The surface that the binder covered on its target, a bacterial Arm DNA-binding domain-containing protein, ran across a set of strands and the face of a neighboring helix. Aromatic and aliphatic side chains from both formed a nonpolar patch, bordered by aspartates, lysines and arginines. The binder was an antibody Fv of 226 residues. All structures and effects on binding described here were computed, and are plausible estimates rather than measurements.

Target sequence: MPLADLAIRRAKPADKPQKLSDAGGLYLYVTVAGAKSWRWKYRFGGKEKVLALGLYPDVSLASARDARDDARRLLAQRGGPRASTRRPQRRPP

Starting binder: VH: QVQLVQSGAEVKKPGASVKVSCKAFGYTSRLDQMHWVRQAPGQGLEWVGWIIRWNGYTNYAQKFQGRVTMTRDTSISTAYMELSRLRSDDTAVYYCAREDFPESALDIWGQGTMVTVSS VL: DIQMTQSPSSVSASVGDRVTIACRASESISDDLNWYQQRPGKAPQLLIYAASRLQSGVPSRFSGSGSGTDFTLTINSLQPEDFATYYCQQYDDDGYTFGGGTKLEIK

Predicted starting complex, target first:
Amino acid sequence: MPLADLAIRRAKPADKPQKLSDAGGLYLYVTVAGAKSWRWKYRFGGKEKVLALGLYPDVSLASARDARDDARRLLAQRGGPRASTRRPQRRPP
Amino acid sequence: QVQLVQSGAEVKKPGASVKVSCKAFGYTSRLDQMHWVRQAPGQGLEWVGWIIRWNGYTNYAQKFQGRVTMTRDTSISTAYMELSRLRSDDTAVYYCAREDFPESALDIWGQGTMVTVSS
Amino acid sequence: DIQMTQSPSSVSASVGDRVTIACRASESISDDLNWYQQRPGKAPQLLIYAASRLQSGVPSRFSGSGSGTDFTLTINSLQPEDFATYYCQQYDDDGYTFGGGTKLEIK
Repeated sequence: MPLADLAIRRAKPADKPQKLSDAGGLYLYVTVAGAKSWRWKYRFGGKEKVLALGLYPDVSLASARDARDDARRLLAQRGGPRASTRRPQRRPP
Repeated sequence: QVQLVQSGAEVKKPGASVKVSCKAFGYTSRLDQMHWVRQAPGQGLEWVGWIIRWNGYTNYAQKFQGRVTMTRDTSISTAYMELSRLRSDDTAVYYCAREDFPESALDIWGQGTMVTVSS
Repeated sequence: DIQMTQSPSSVSASVGDRVTIACRASESISDDLNWYQQRPGKAPQLLIYAASRLQSGVPSRFSGSGSGTDFTLTINSLQPEDFATYYCQQYDDDGYTFGGGTKLEIK
């Protein structure tokens, strides 16, 4: 089930780290110390990888979802080994 | 093609701070990480930390916790590394380097900034 | 932190030689390993990523192999421009660690 803001705010640290799943590989990682880190699980090069997206609340649920969707689009464009010759299509930094 | 251009050499006294800039030219993804890596004269490469471009989230090597601050200004495509309470063993060339998503590799490097800490 | 040990620390070789450089991780890092070349007075440049994948524009005489804890960079038919220092680097989770480097001197 997708996360809601209330569930995120109420999440408390426990004896072990916790993963609070949203959708599409996005989850909130709650450390034993209580830090709430957005992470995105994906596959690349035949193995599972994790992209850190920043800390709640500085990164909101909406912003984390947007970053996940952006990462999905970028991953789909790459499709494999490094493609440094690809022309950029997104807004400049 | 992406190019990283760093600020010029700095000479500092022990106890001072230094702030090195790294400007990106060309396209970078908002998900790219900017890394900082230093190299003392005659020595190897040492990772200092990284910053995520779009949200400013940082991760510092334990050795530098409490002395380093990494920031960025996305409006001018520039990343910064500030190192405080400088000592003589902080004398090094400081490089910025980009990690391009989804590969976890430093594929573009700046030219380096020499920071000399001496009395 | 994961420690990366490179060997040898330096090597001398002739043009045309085959050279191998080793890198050992203190614990398994799968294939999360990159290789960089640094020519004198220059910034490092990426050669190999994911242990064995050749970066665009890097000559095919360079190759990488290994997984887990033991990794090798191989240069076949050494060229004069290959005079440089070579670094391995792990990128597992939030920790990034370089090896001590291997200086390649051309005879």

Numbering is sequential along each chain and follows no antibody scheme. Binder residues are marked heavy or light, and all others belong to the target. In the starting model, heavy CDR1 lay against the helix, heavy CDR2 covered the region from L53 to A67, and heavy CDR3 reached into the nonpolar patch, while light CDR1 met K47. Each mutant was made from, and compared with, the best design up to that point, called the parent sequence.

The heavy R53F/F101V mutant had a predicted affinity far below that of the starting sequence. Heavy F101 had rested among W40, Y42, L51, A71, L74 and L75, bridging strands and helix, whereas heavy R53 had made no lasting contact. The mutant could not be placed reliably on the target. Valine was probably too small to fill the space left by the ring, although the substitution at heavy 53 may also have contributed.

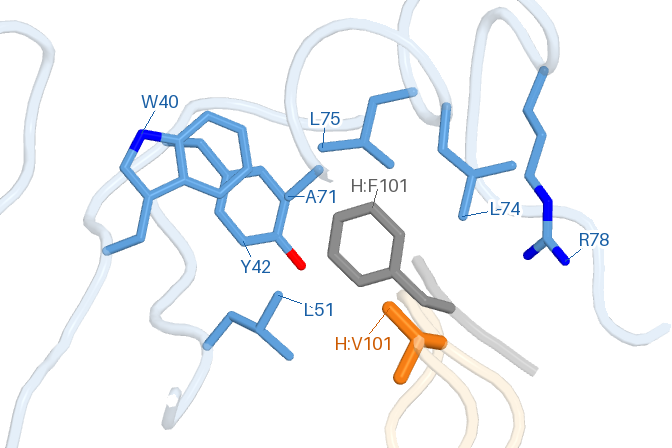
Heavy F101V, with the old side chain in gray, the new one in orange, and target residues including W40, Y42, L51 and L74 in blue. Only one of the repeated predictions is pictured each time, with dashes for its possible hydrogen bonds; a bond that most other predictions lack is treated as absent in the text.

The heavy P102I/light D31F mutant was expected to gain affinity, and it became the parent sequence. Heavy I102 lay against F44, L75 and R78, as the proline had, while light F31 gave up a salt bridge to K47 and only grazed that lysine. Elsewhere, heavy L31 came against D70 and the backbone of heavy F101 formed a hydrogen bond with Y42. Isoleucine may have fitted the patch better or freed the loop from the constraint of proline, but the two substitutions were not tested separately.

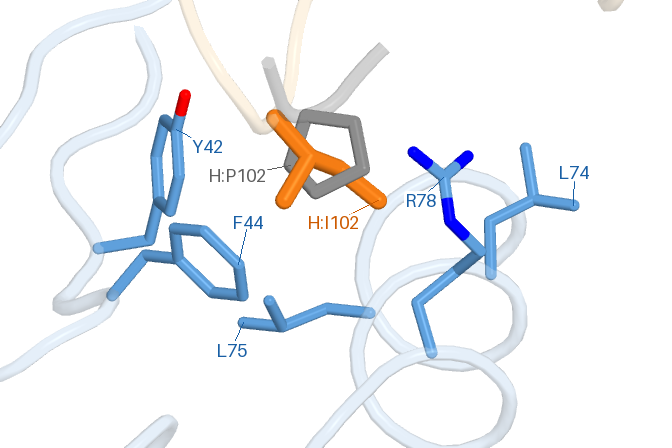
Heavy P102I beside target Y42, F44, L74, L75 and R78.

With heavy I102L, the binder was predicted to rank below the parent sequence. Leucine kept L75 and R78, exchanged F44 for Y42, and made backbone hydrogen bonds to Y42 and K49. The binder shifted, however, and heavy F101 lost its packing against Y42. Moving the side-chain branch outward by a carbon apparently disturbed the fit more than the new bonds could repay.

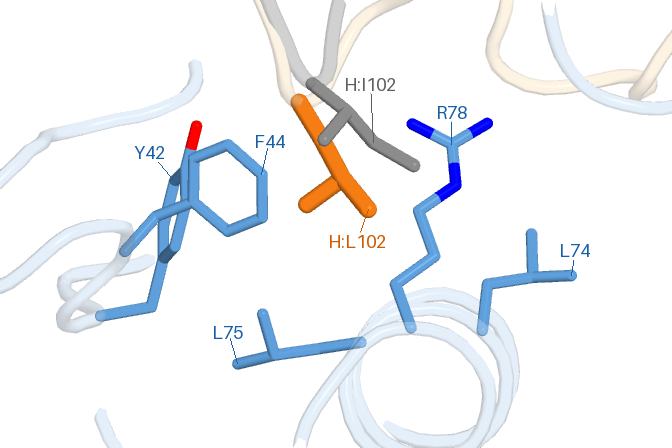
Heavy I102L beside target Y42, F44, L74, L75 and R78.

The modelled affinity of the heavy R30Q mutant was much lower than that of the parent sequence. Heavy R30 had formed salt bridges with D66 and D70 on the helix, and with glutamine no dependable binding orientation emerged. Glutamine can donate hydrogen bonds but is shorter and uncharged, which suggested that this acidic site favored a long, positive side chain.

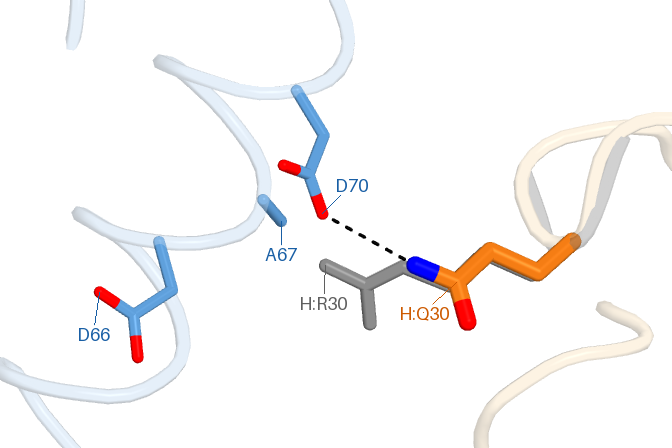
Heavy R30Q with target D66, A67 and D70.

The heavy R30N mutant was expected to lose a great deal of affinity. It too removed the partner of D66 and D70, and its position on the target was uncertain. Asparagine, neutral and shorter still than glutamine, presumably supplied neither the charge nor the reach of arginine.

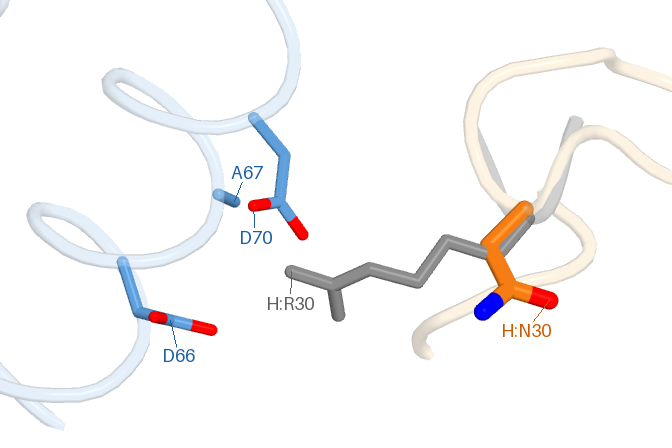
Heavy R30N laid onto the pose of the parent sequence, with target D66, A67 and D70.

With heavy L31Y/E103R, the computed binding ranked far below that of the parent sequence. Heavy L31 had sat against D70 and A71, and heavy E103 had formed a salt bridge with R78; the mutant gave no trustworthy complex. Tyrosine may have crowded the helix, and arginine would have put a positive charge near R78. Either or both could have accounted for the loss.

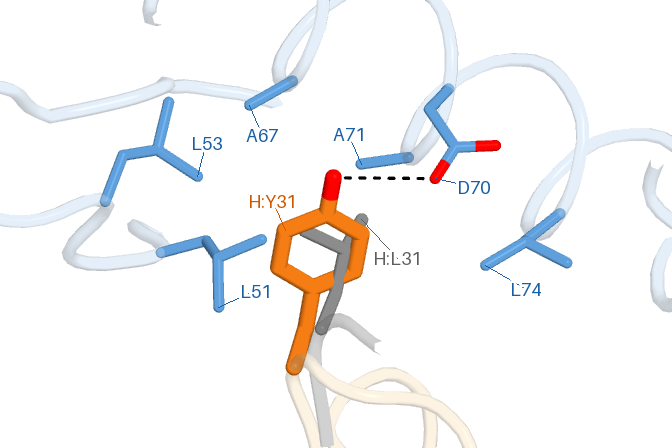
Heavy L31Y among target L51, L53, A67, D70, A71 and L74.

The predicted affinity of the heavy W54F mutant fell far short of that of the parent sequence. Heavy W54 had covered S63 and A67, and with phenylalanine the binder found no well-defined placement. Such small residues leave a shallow stretch of helix surface, which the broad indole probably covered better than a single ring could.

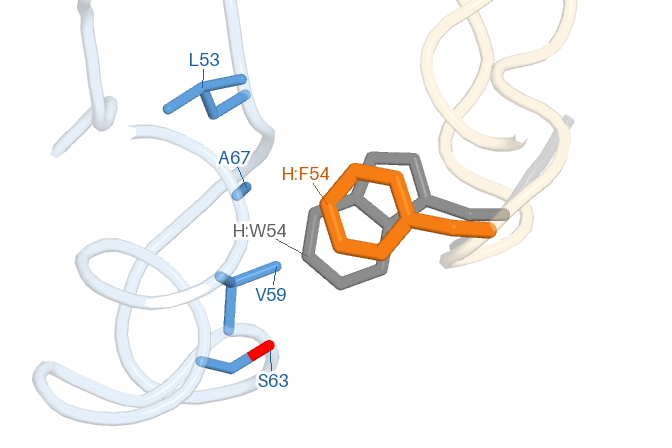
Heavy W54F with target L53, V59, S63 and A67.

The heavy R30N/light F31D mutant was expected to lose affinity. Heavy N30 made no persistent contact in place of the salt bridges to D66 and D70, while the restored light D31 lay against K47 and paired with its charge again. The loss was milder than with heavy R30N alone, so the aspartate appeared to offer partial compensation when the arginine was absent.

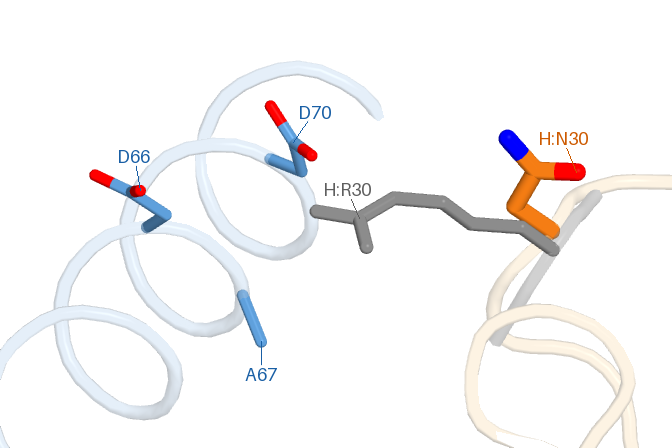
Heavy R30N in the double mutant, with target D66, A67 and D70.

With light F31Y, the binder was predicted to rank alongside the parent sequence, which was retained. Tyrosine rested on K47, where phenylalanine had only brushed it. The fuller contact brought no evident benefit, suggesting that this position distinguished little between the two rings.

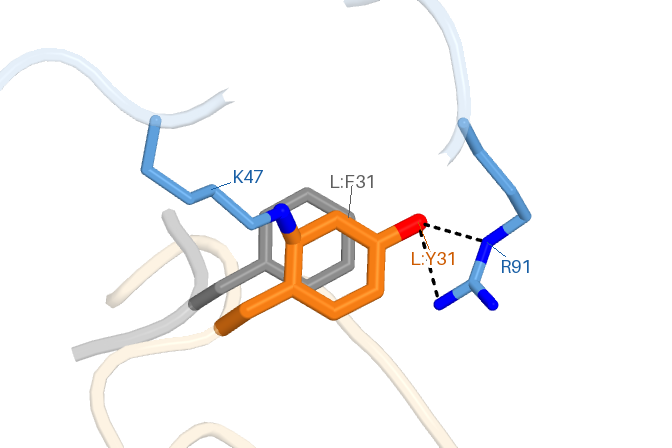
Light F31Y with target K47 and R91.

The modelled affinity of the heavy I52L/Y57W mutant was about the same as that of the parent sequence, and the pair was not carried forward. Heavy L52 contacted L53 as isoleucine had. Heavy W57 lay over A52, L53 and G54, whereas tyrosine had covered G54 and L55, and as the binder shifted, heavy W54 also reached L53. This mutant alone could not show whether both substitutions were neutral or their effects cancelled.

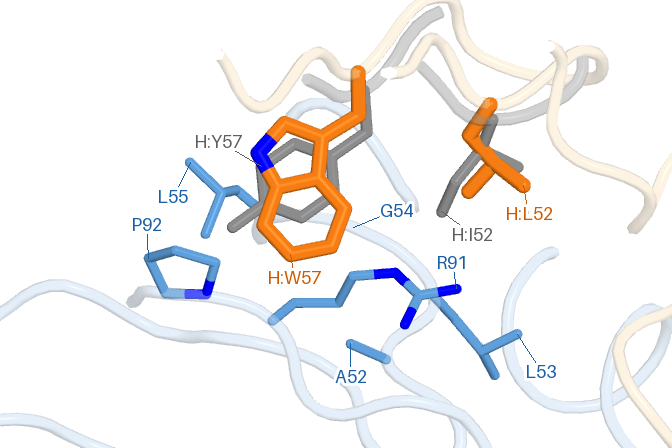
Heavy I52L/Y57W with target residues including A52, L53, G54 and L55.

The heavy N55Y mutant was expected to suffer a large loss of affinity. Heavy N55 had formed a hydrogen bond to the backbone of L53 and touched V59, but no reliable arrangement was obtained with tyrosine. A bond to the main chain requires a particular distance and angle, which the compact amide met and the much longer phenol probably could not.

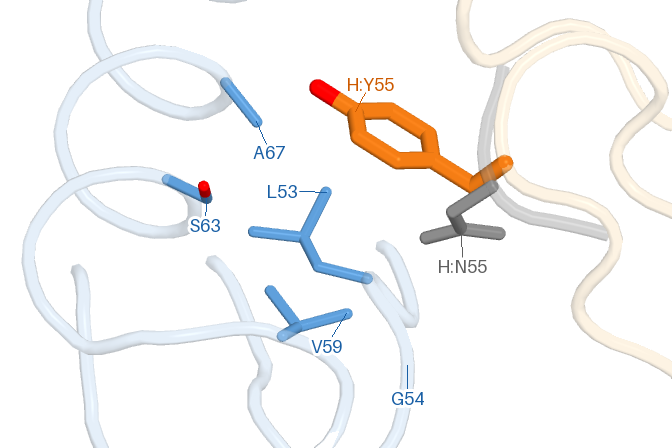
Heavy N55Y laid onto the pose of the parent sequence, with target L53, G54, V59, S63 and A67.

With heavy W54Y, the binder ranked far below the parent sequence in predicted binding. The tryptophan contacts with S63 and A67 again gave way to an unresolved complex. Because tyrosine fared like phenylalanine, the site seemed to need the size and shape of the indole, and an added hydroxyl was no substitute.

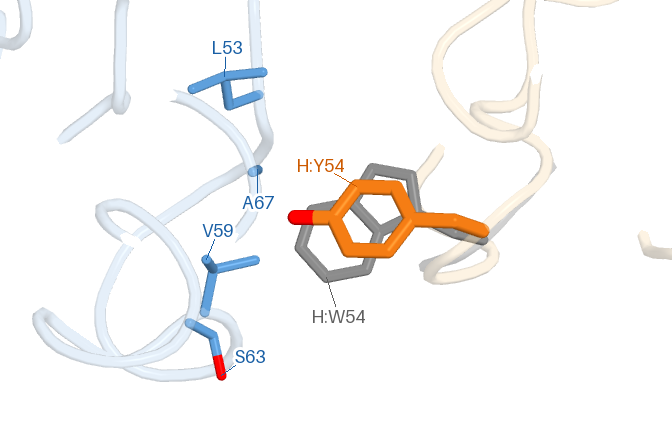
Heavy W54Y with target L53, V59, S63 and A67.

The computed affinity of the heavy S104Q mutant was higher than that of the parent sequence, and the substitution was kept. Serine had formed a hydrogen bond with K49, whereas glutamine bonded to the backbone of V50. The binder moved, and heavy N55 and heavy F101 ceased to pack against V59 and Y42, respectively. The longer amide's reach to the strand backbone plausibly outweighed these losses.

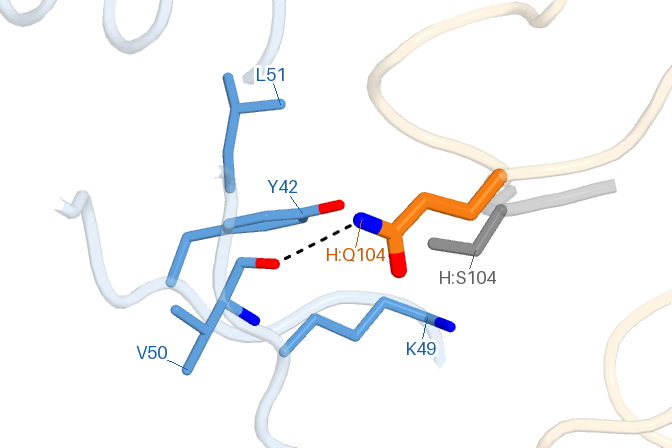
Heavy S104Q beside target Y42, K49, V50 and L51.

The heavy I52L mutant was expected to gain affinity, and it became the parent sequence. In the background containing heavy Q104, isoleucine had only skimmed A52 and L53, while leucine settled against L53. The binder shifted again, and heavy L31 left D70. Leucine may have repaired a contact that had loosened. Its lack of benefit in heavy I52L/Y57W could have reflected either the accompanying tryptophan or the fact that isoleucine was then already seated on L53.

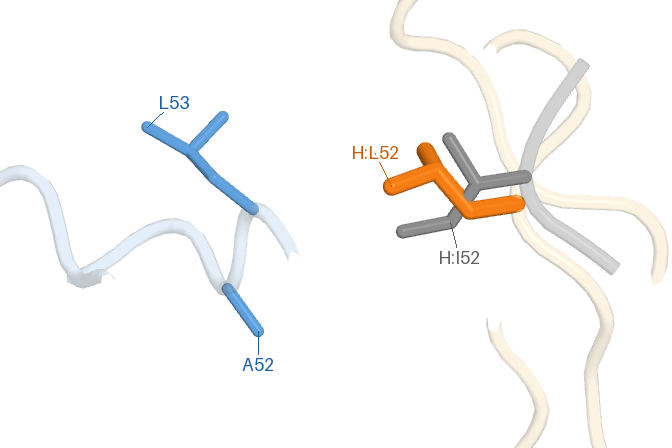
Heavy I52L with target A52 and L53.

With light R53Q/Y91R, the binder was predicted to rank above the parent sequence, and both substitutions were kept. Light R53 had lain against G45, whereas glutamine made no stable contact. Light Y91 had formed a hydrogen bond with K49, whereas arginine only just reached V50. Heavy L31 gained a contact with L51, but the contacts at the substituted positions did not explain the improvement, and neither substitution could be credited alone.

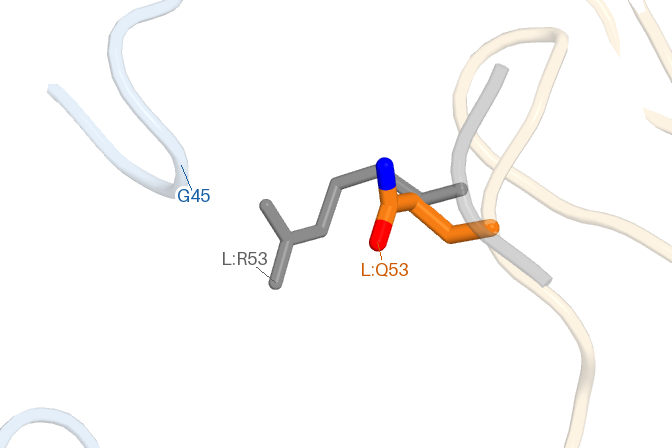
Light R53Q with target G45.

The best design overall carried heavy I52L/P102I/S104Q and light D31F/R53Q/Y91R. Its predicted binding was far better than that of the starting sequence, and its interface was modelled with confidence.

Final binder: VH: QVQLVQSGAEVKKPGASVKVSCKAFGYTSRLDQMHWVRQAPGQGLEWVGWILRWNGYTNYAQKFQGRVTMTRDTSISTAYMELSRLRSDDTAVYYCAREDFIEQALDIWGQGTMVTVSS VL: DIQMTQSPSSVSASVGDRVTIACRASESISFDLNWYQQRPGKAPQLLIYAASQLQSGVPSRFSGSGSGTDFTLTINSLQPEDFATYYCQQRDDDGYTFGGGTKLEIK

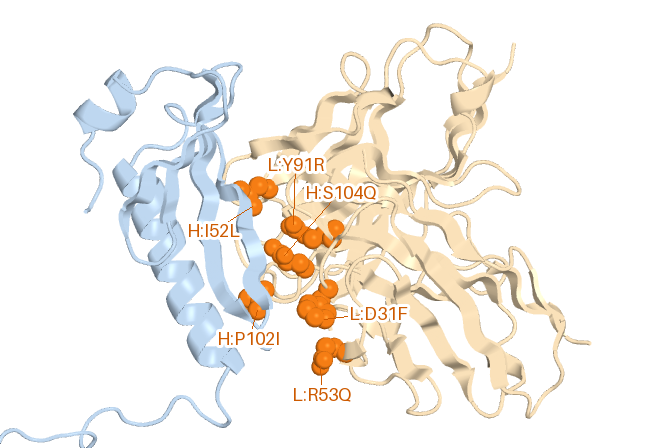
The final complex, with the target in pale blue, the binder in pale orange, and side chains that differ from the start as orange spheres.

Taken together, the predictions favored a binder that filled the target's nonpolar patch with heavy CDR3 and matched the charges around it. Heavy F101 supplied a ring against L51, A71 and L74, heavy I102 supplied a β-branched side chain against F44, L74, L75 and R78, and both bonded to Y42 through their backbones. At the rim, heavy R30 paired with D66 and D70, heavy D100 and heavy E103 with R78, and light D93 with R39. Exposed target backbone was best met by amides, with heavy N55 at L53 and heavy Q104 at V50. Heavy W54 provided a broad ring over L53, V59, S63 and A67, and leucine was preferred at heavy 52 once heavy Q104 was present. Light 31 accepted phenylalanine or tyrosine.

The predictions disfavored neutral amides at heavy 30, smaller rings at heavy 54, tyrosine at heavy 55 and leucine at heavy 102. They also argued against shrinking heavy F101, enlarging heavy L31 or reversing the charge of heavy E103, although each of those changes was examined only alongside another substitution.